# A Nanobody Against a Phage Protein: Questions and Answers

The target is a phage protein from Lactobacillus crispatus; the sequence shown may be one domain of it.

Target sequence: MTKLKYYEASADNDNFAVVEATSPGQAKYKYIQGDVVPFFEGYDNSDCEFTEVRVRRLKKLDNFEPNDTFNILKTLITQYSWTFSDGFCELDDSSYSDESLRHYLEYGDVDFQED

Starting nanobody: QVQLQESGGGLVQAGGSLRLSCAASGGTDDIRSMAWFRQAPGKAREFAAGISWRNGRTDYEDSVKGRFTISRDNAKNTMYLQMNSLKPEDTAVYYCAAAVRPYVSPGEPLVRYDYWGKGTQVTVSS

Residues are numbered sequentially along each chain. All structures and binding outcomes here are computed estimates, and only experiments could confirm them.

1. Q: The current lead is the starting nanobody, and the step 1 replacement is S105Y, in CDR3. Would ordering it give me a better binder than I have now?
A: No, a worse binder is predicted, so the starting design stays the lead. Its S105 rests against the target's F16 and shares a backbone-to-backbone hydrogen bond with the target's T83. The swap puts a large aromatic side chain where a small polar one was, but the modelled position of Y105 is too uncertain for contacts to explain the drop.

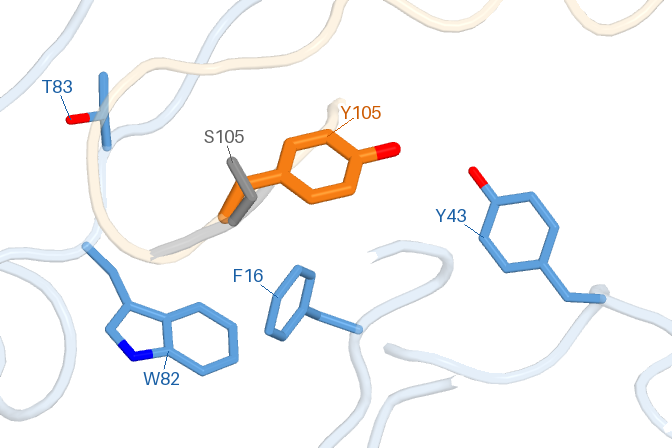
S105Y in close-up, with the old side chain gray, the new one orange and the target's F16, Y43, W82 and T83 blue. These views use one predicted model apiece and draw its polar contacts as dashes; only those that persist from model to model count as bonds in the text.

2. Q: Step 2 makes three replacements together: I51T and S52I in CDR2, and P106W in CDR3. Would you call the result a stronger or weaker binder?
A: Weaker, by prediction, and the lead is unchanged. In the lead, I51 only grazes the target's F88, S52 packs against that same F88, and P106 packs against the target's F16 and W82. The new side chains cannot be placed reliably, and with three changes at once none can be singled out for blame.

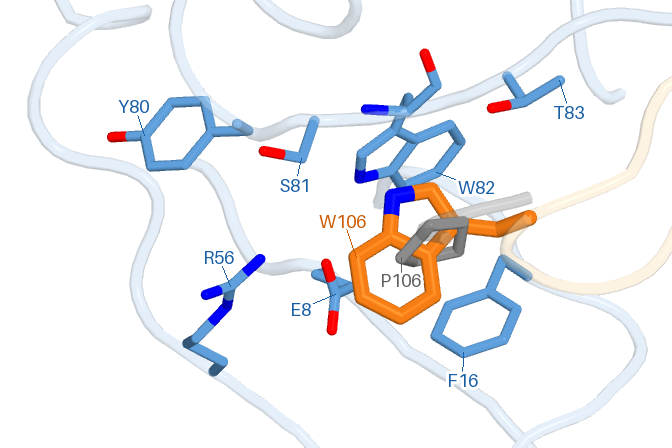
P106W in close-up, with the target's E8, F16, R56, Y80, S81, W82 and T83.

3. Q: Step 3 is the single CDR3 replacement P109M. Is binding impaired by it?
A: Yes, it is predicted to be impaired, and the lead stays as it was. P109 lies against the target's T83, S85 and E90. Methionine is longer and more flexible than proline, which may suit this spot less well, though the model does not settle where M109 goes.

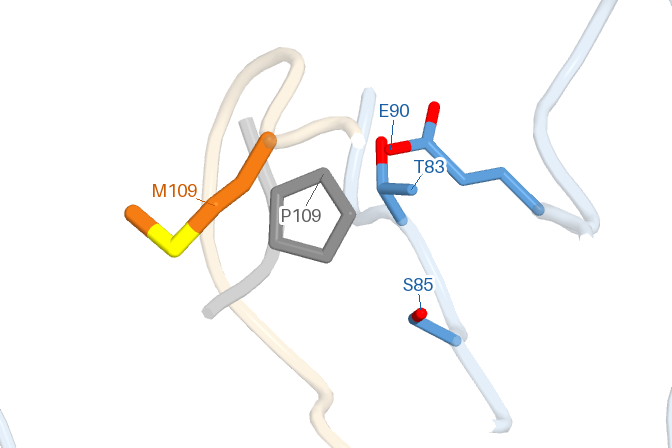
P109M in close-up, with the target's T83, S85 and E90.

4. Q: Step 4 combines S52Y in CDR2 with R101V and S105F in CDR3. Does this set raise, lower or preserve binding to the target?
A: It is predicted to lower it, so nothing is carried forward. In the lead, S52 touches the target's F88, and S105 touches F16 and bonds to T83 through its backbone. The side chain of R101 hydrogen-bonds to the backbone of the target's E41 and packs on G42 and Y43. Valine's nonpolar side chain cannot make that hydrogen bond, a likely cost, but the new pose is unclear and the three effects cannot be separated.

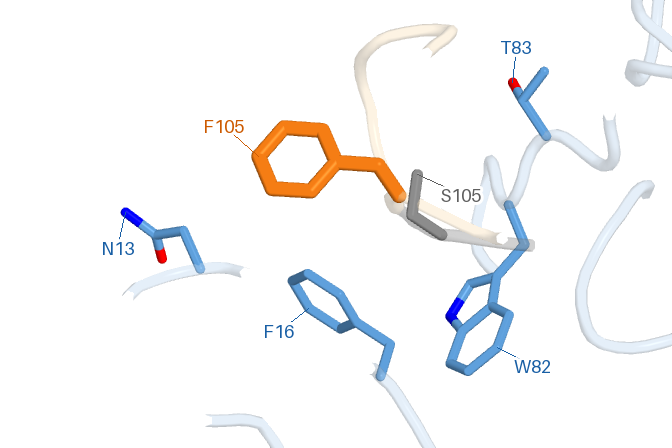
S105F in close-up, with the target's N13, F16, W82 and T83.

5. Q: Step 5 is N55G, in CDR2. Relative to the current lead, is this variant a tighter or a looser binder?
A: Neither; predicted affinity is about the same, and the lead is kept. N55 hydrogen-bonds to the target's D111. Glycine has no side chain to do so, but G55 forms a backbone-to-backbone hydrogen bond with the target's Y107, which may roughly make up for the loss. Elsewhere, R32 lets go of the target's G108, P102 leaves Y104, and the binder's E108 comes near the target's E90, which carries the same charge.

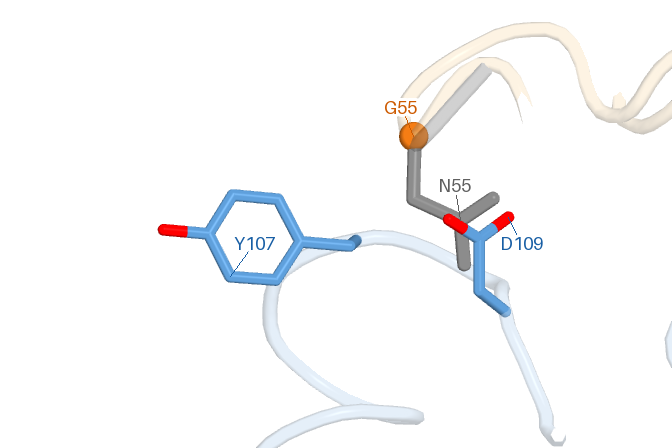
N55G in close-up, the old binder laid onto the new pose, with the target's Y107 and D109.

6. Q: Step 6 joins S33A in CDR1 with R101K and V104S in CDR3. Is it correct to say that this variant outperforms the current lead?
A: Incorrect; it is predicted to underperform, and the lead stands. S33 packs on the target's F88, R101 holds the backbone of E41 and lies on G42 and Y43, and V104 sits against four aromatic residues: F39, F40, W82 and F84. Small, polar serine is probably a poor match for such greasy surroundings. Still, the replacements came together and their new contacts are uncertain.

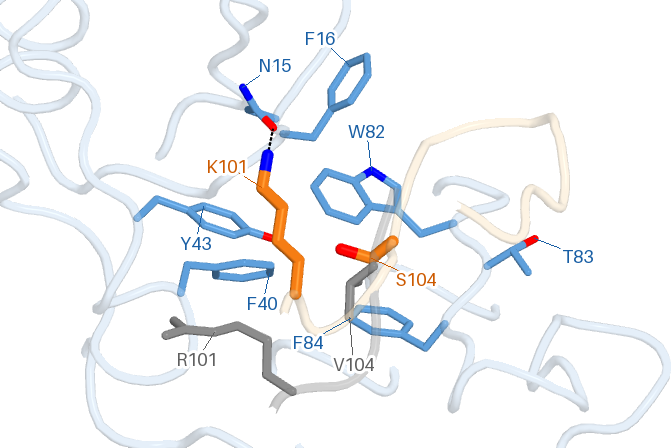
V104S and R101K in close-up, with the target's N15, F16, F40, Y43, W82, T83 and F84.

7. Q: Step 7 brings S52K in CDR2 together with P102I and L110R in CDR3. Would ordering this set give me a better binder than I have now?
A: Yes, a better binder is predicted, and all three replacements enter the new lead. S52 touched only the target's F88; K52 keeps that contact, adds packing on D86 and D111, and forms salt bridges with D86 and D109. P102 met only Y104, while I102 also reaches F84, S85, D86 and V110. Neither L110 nor R110 shows a steady contact. Lysine's positive charge plausibly suits this acidic patch, but the gain belongs to the set.

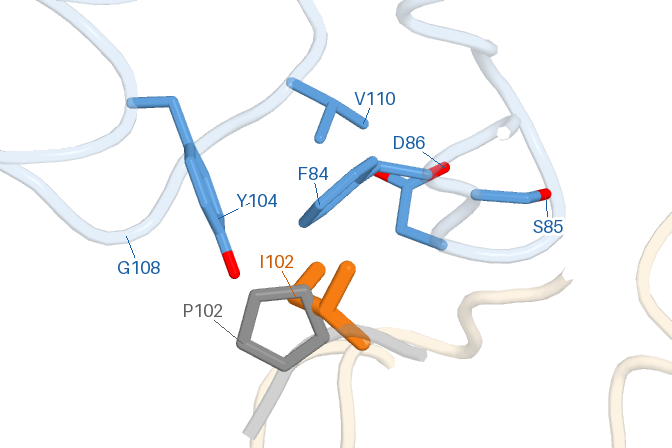
P102I in close-up, with the target's F84, S85, D86, Y104, G108 and V110.

8. Q: Step 8 is A99I, in CDR3. If it were made, would you call the result a stronger or weaker binder?
A: Stronger, by prediction, so I99 joins the lead. A99 had no steady contact with the target; I99 just brushes D86 and G87. Meanwhile the side chain of S33 gains a hydrogen bond to the backbone of D86. The larger nonpolar side chain may help by reaching the target, although such light contacts explain the gain only in part.

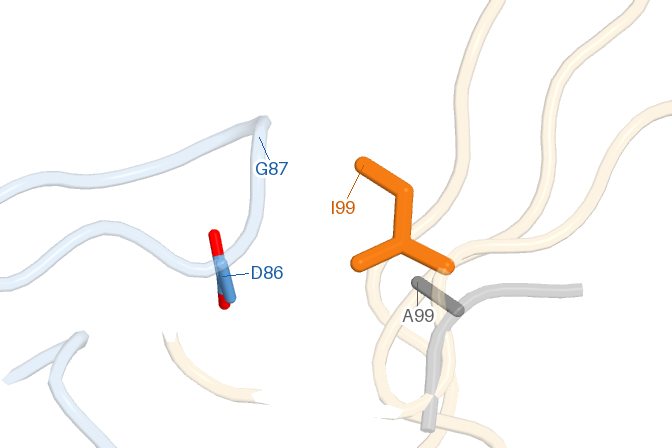
A99I in close-up, with the target's D86 and G87.

9. Q: Step 9 is P106W in CDR3, this time alone. Is binding impaired by it?
A: Yes, severely, according to the prediction, and P106 is retained. This proline packs on the target's F16 and W82. Tryptophan is far bulkier and may be too large for the space, but its modelled placement is not dependable enough to show what goes wrong.

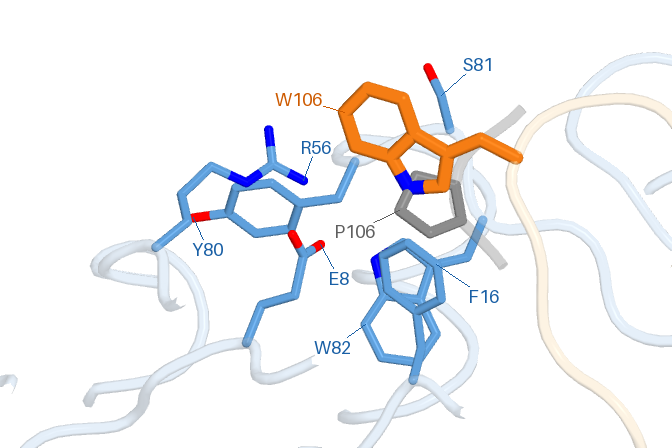
P106W in close-up, with the target's E8, F16, R56, Y80, S81 and W82.

10. Q: Step 10 pairs R57D in CDR2 with V104P in CDR3. Does the pair raise, lower or preserve binding to the target?
A: It is predicted to raise it, and both replacements enter the lead. R57 gives up a salt bridge with the target's D111, and D57 packs on F88 instead. R54 now forms a salt bridge with D111, which may cover the loss. P104 packs on F39, F40, W82 and F84, where V104 had been touching only the last two. R32 also gains contacts with Y107 and G108, while N55 loses its hydrogen bond to D111. The pair's shares cannot be divided.

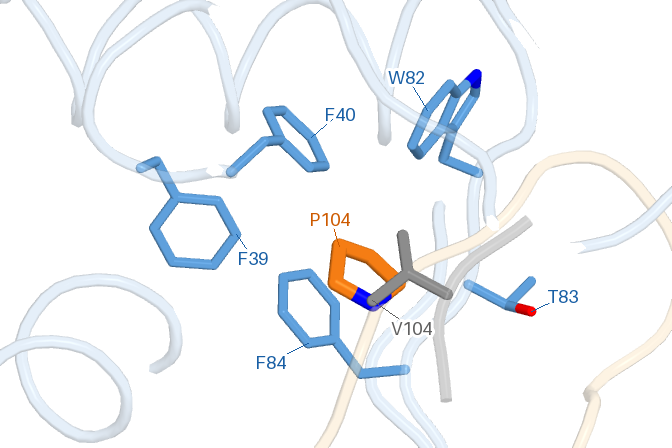
V104P in close-up, with the target's F39, F40, W82, T83 and F84.

11. Q: Step 11 is P104A, in CDR3. Relative to the current lead, is this variant a tighter or a looser binder?
A: Looser, by prediction, so P104 stays. Alanine still touches the target's W82 and F84 but no longer F39 or F40, as might be expected of a smaller side chain. Farther away, R54 loses its salt bridge with the target's D111, and D57 leaves F88 and ends up near D111, a like charge. I102 does regain packing on Y104.

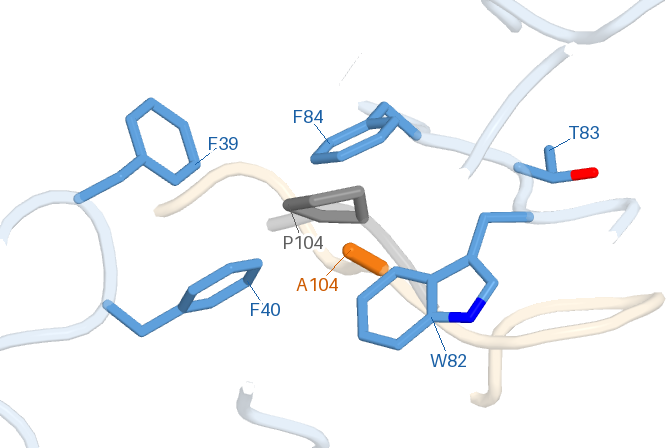
P104A in close-up, with the target's F39, F40, W82, T83 and F84.

12. Q: Step 12 is R110N, in CDR3. Is it correct to say that this variant outperforms the current lead?
A: Incorrect; it is predicted to underperform, and R110 is kept. The local contact does not explain why: either side chain hydrogen-bonds to the backbone of the target's N13. The losses lie elsewhere, in R54's salt bridge with D111 and in the hydrogen bonds from R32 to the backbone of Y107 and from R101 to that of F39. These may contribute, despite new contacts at Y43, Y104 and S85.

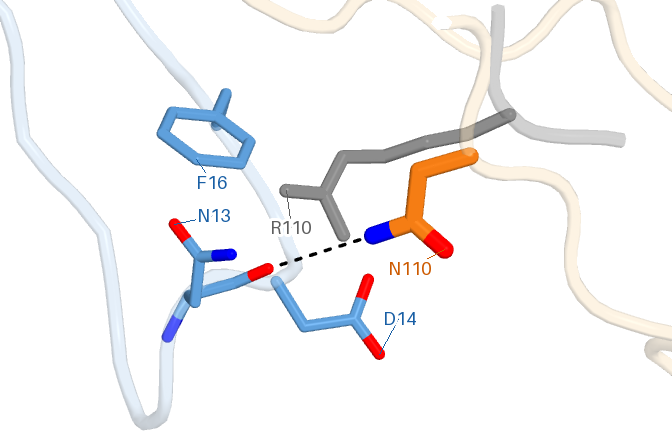
R110N in close-up, with the target's N13, D14 and F16.

13. Q: Step 13 is V111D, in CDR3. Would ordering it give me a better binder than I have now?
A: No, a worse binder is predicted, and V111 remains. V111 packs on the target's G87. The binder's new aspartate instead hydrogen-bonds to S85 and to the backbone of G87, so added hydrogen bonds do not guarantee a gain. Its negative charge may be unwelcome near the target's acidic D86.

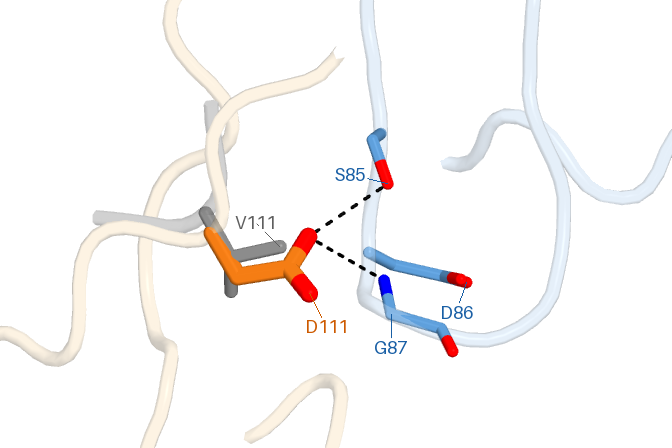
V111D in close-up, with the target's S85, D86 and G87.

14. Q: Step 14 is S105Y in CDR3, the replacement from step 1, now made on a much-changed lead. Would you call the result a stronger or weaker binder?
A: Stronger, by prediction, and Y105 enters the lead. It keeps the packing on the target's F16 and the backbone bond with T83, and adds a hydrogen bond to D14. Tyrosine's aromatic ring and polar hydroxyl plausibly suit this mixed site. Y103 also bonds to the backbone of F16, while K52 loses its contacts with D111. The same replacement fared worse on the starting design, so its value depends on the surrounding sequence; the contacts do not show which change matters.

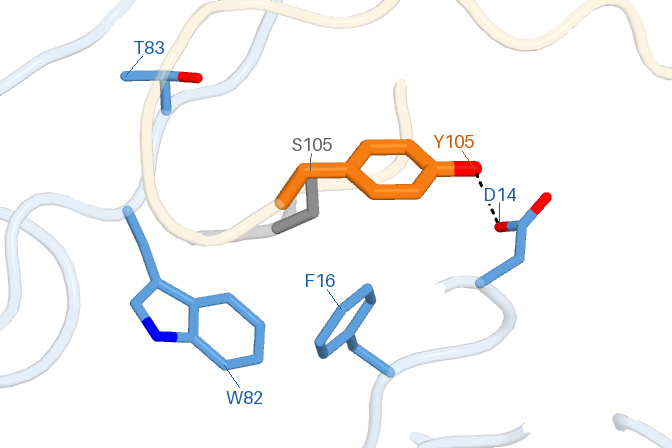
S105Y in close-up, with the target's D14, F16, W82 and T83.

15. Q: Step 15 makes K52V and D59M in CDR2 with I99N in CDR3. Is binding impaired by this set?
A: Yes, severely, by prediction, and the lead is untouched. K52 forms salt bridges with the target's D86 and D109; uncharged valine cannot, and V52 keeps only the packing on F88. M59 adds G87 to D59's contact with F88, whereas N99 loses I99's packing on D86. Losing the lysine's charge probably hurts, but the set does not isolate it.

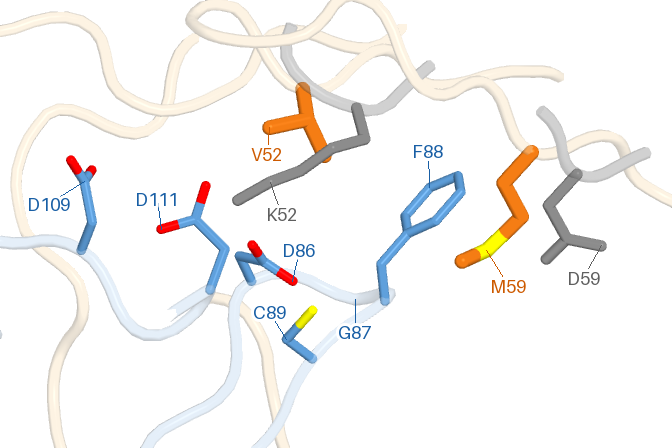
K52V and D59M in close-up, with the target's D86, G87, F88, C89, D109 and D111.

16. Q: Step 16 makes Y103T, P106G and G107A, all in CDR3. Does this set raise, lower or preserve binding to the target?
A: It is predicted to lower it greatly, so none is adopted. Y103 bonds to the backbone of the target's F16 and packs on F40; T103 touches only Y43. G106 merely skims the surface where P106 packed on F16 and W82, and A107 loses the backbone hydrogen bonds to S81 and T83. Y105 also parts from D14 and F16. Smaller side chains at 103 and 106 leave less to pack with, though the blame is shared.

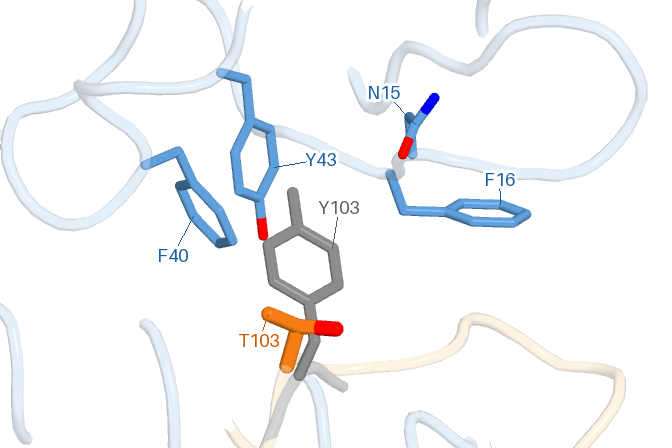
Y103T in close-up, with the target's N15, F16, F40 and Y43.

17. Q: Step 17 is I102F, in CDR3. Relative to the current lead, is this variant a tighter or a looser binder?
A: Much looser, by prediction, and I102 stays. I102 packs on the target's F84, S85, D86, D109 and V110, and its backbone hydrogen-bonds to Y104. F102 packs on D86, Y104 and G108 and lacks that bond. The bulkier aromatic ring probably fits this site less well. Y103 also loses its bond to the backbone of F16.

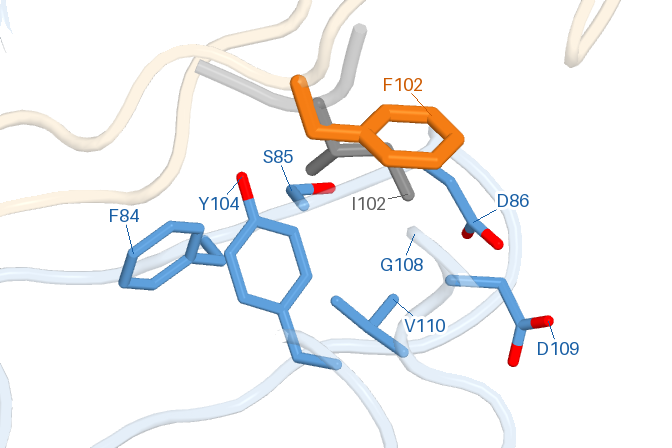
I102F in close-up, with the target's F84, S85, D86, Y104, G108, D109 and V110.

18. Q: Step 18 is I102R, at the same CDR3 position. Is it correct to say that this variant outperforms the current lead?
A: Incorrect; it is predicted to fall far short, and I102 is kept. R102 retains the backbone bond to the target's Y104 and packs on D86 and Y104, but loses F84, S85, D109 and V110. A charged side chain is likely a poor substitute for a nonpolar one beside F84 and V110, even with acids nearby. K52 also loses its salt bridge with D109.

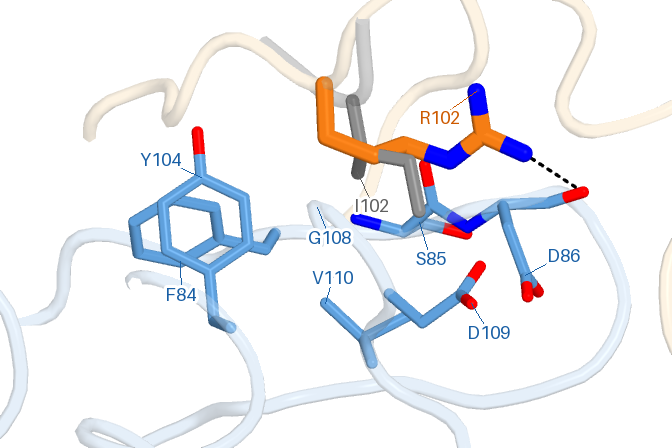
I102R in close-up, with the target's F84, S85, D86, Y104, G108, D109 and V110.

The best design overall is the lead set at step 14, predicted to bind far better than the starting nanobody. It carries S52K, R57D, A99I, P102I, V104P, S105Y and L110R.

Final design: QVQLQESGGGLVQAGGSLRLSCAASGGTDDIRSMAWFRQAPGKAREFAAGIKWRNGDTDYEDSVKGRFTISRDNAKNTMYLQMNSLKPEDTAVYYCAAIVRIYPYPGEPRVRYDYWGKGTQVTVSS

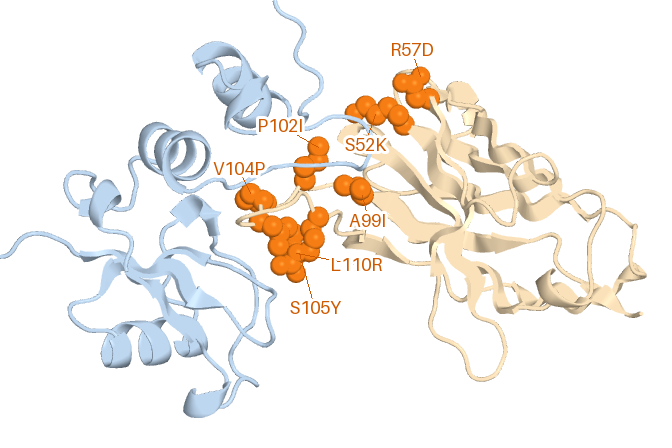
The whole final complex, with the target pale blue, the binder pale orange and the side chains that differ from the start as orange spheres.

What does this target want from a binder? The predictions favor a CDR3 that fills a largely aromatic surface. Position 102 wants isoleucine: phenylalanine and arginine, each tried alone, are both much worse. Position 104 favors proline over alanine against F39, F40, W82 and F84. Position 106 should stay proline, since tryptophan alone is far worse. Proline also beats methionine at 109, and valine beats aspartate at 111. Position 105 favors tyrosine, but only in the later background. Arginine is preferred to asparagine at 110, for reasons the contacts leave open.

Around the target's D86, D109 and D111, positive charge looks useful. K52 and R54 supply it in the final model, though neither was tested by itself. A modest nonpolar side chain at 99 helps, while position 55 tolerates glycine. The predictions advise against oversized side chains at 106, polar or charged ones at 102, and negative charge at 111. The roles of Y103 and G107 look important but rest on combined replacements, so they remain less certain.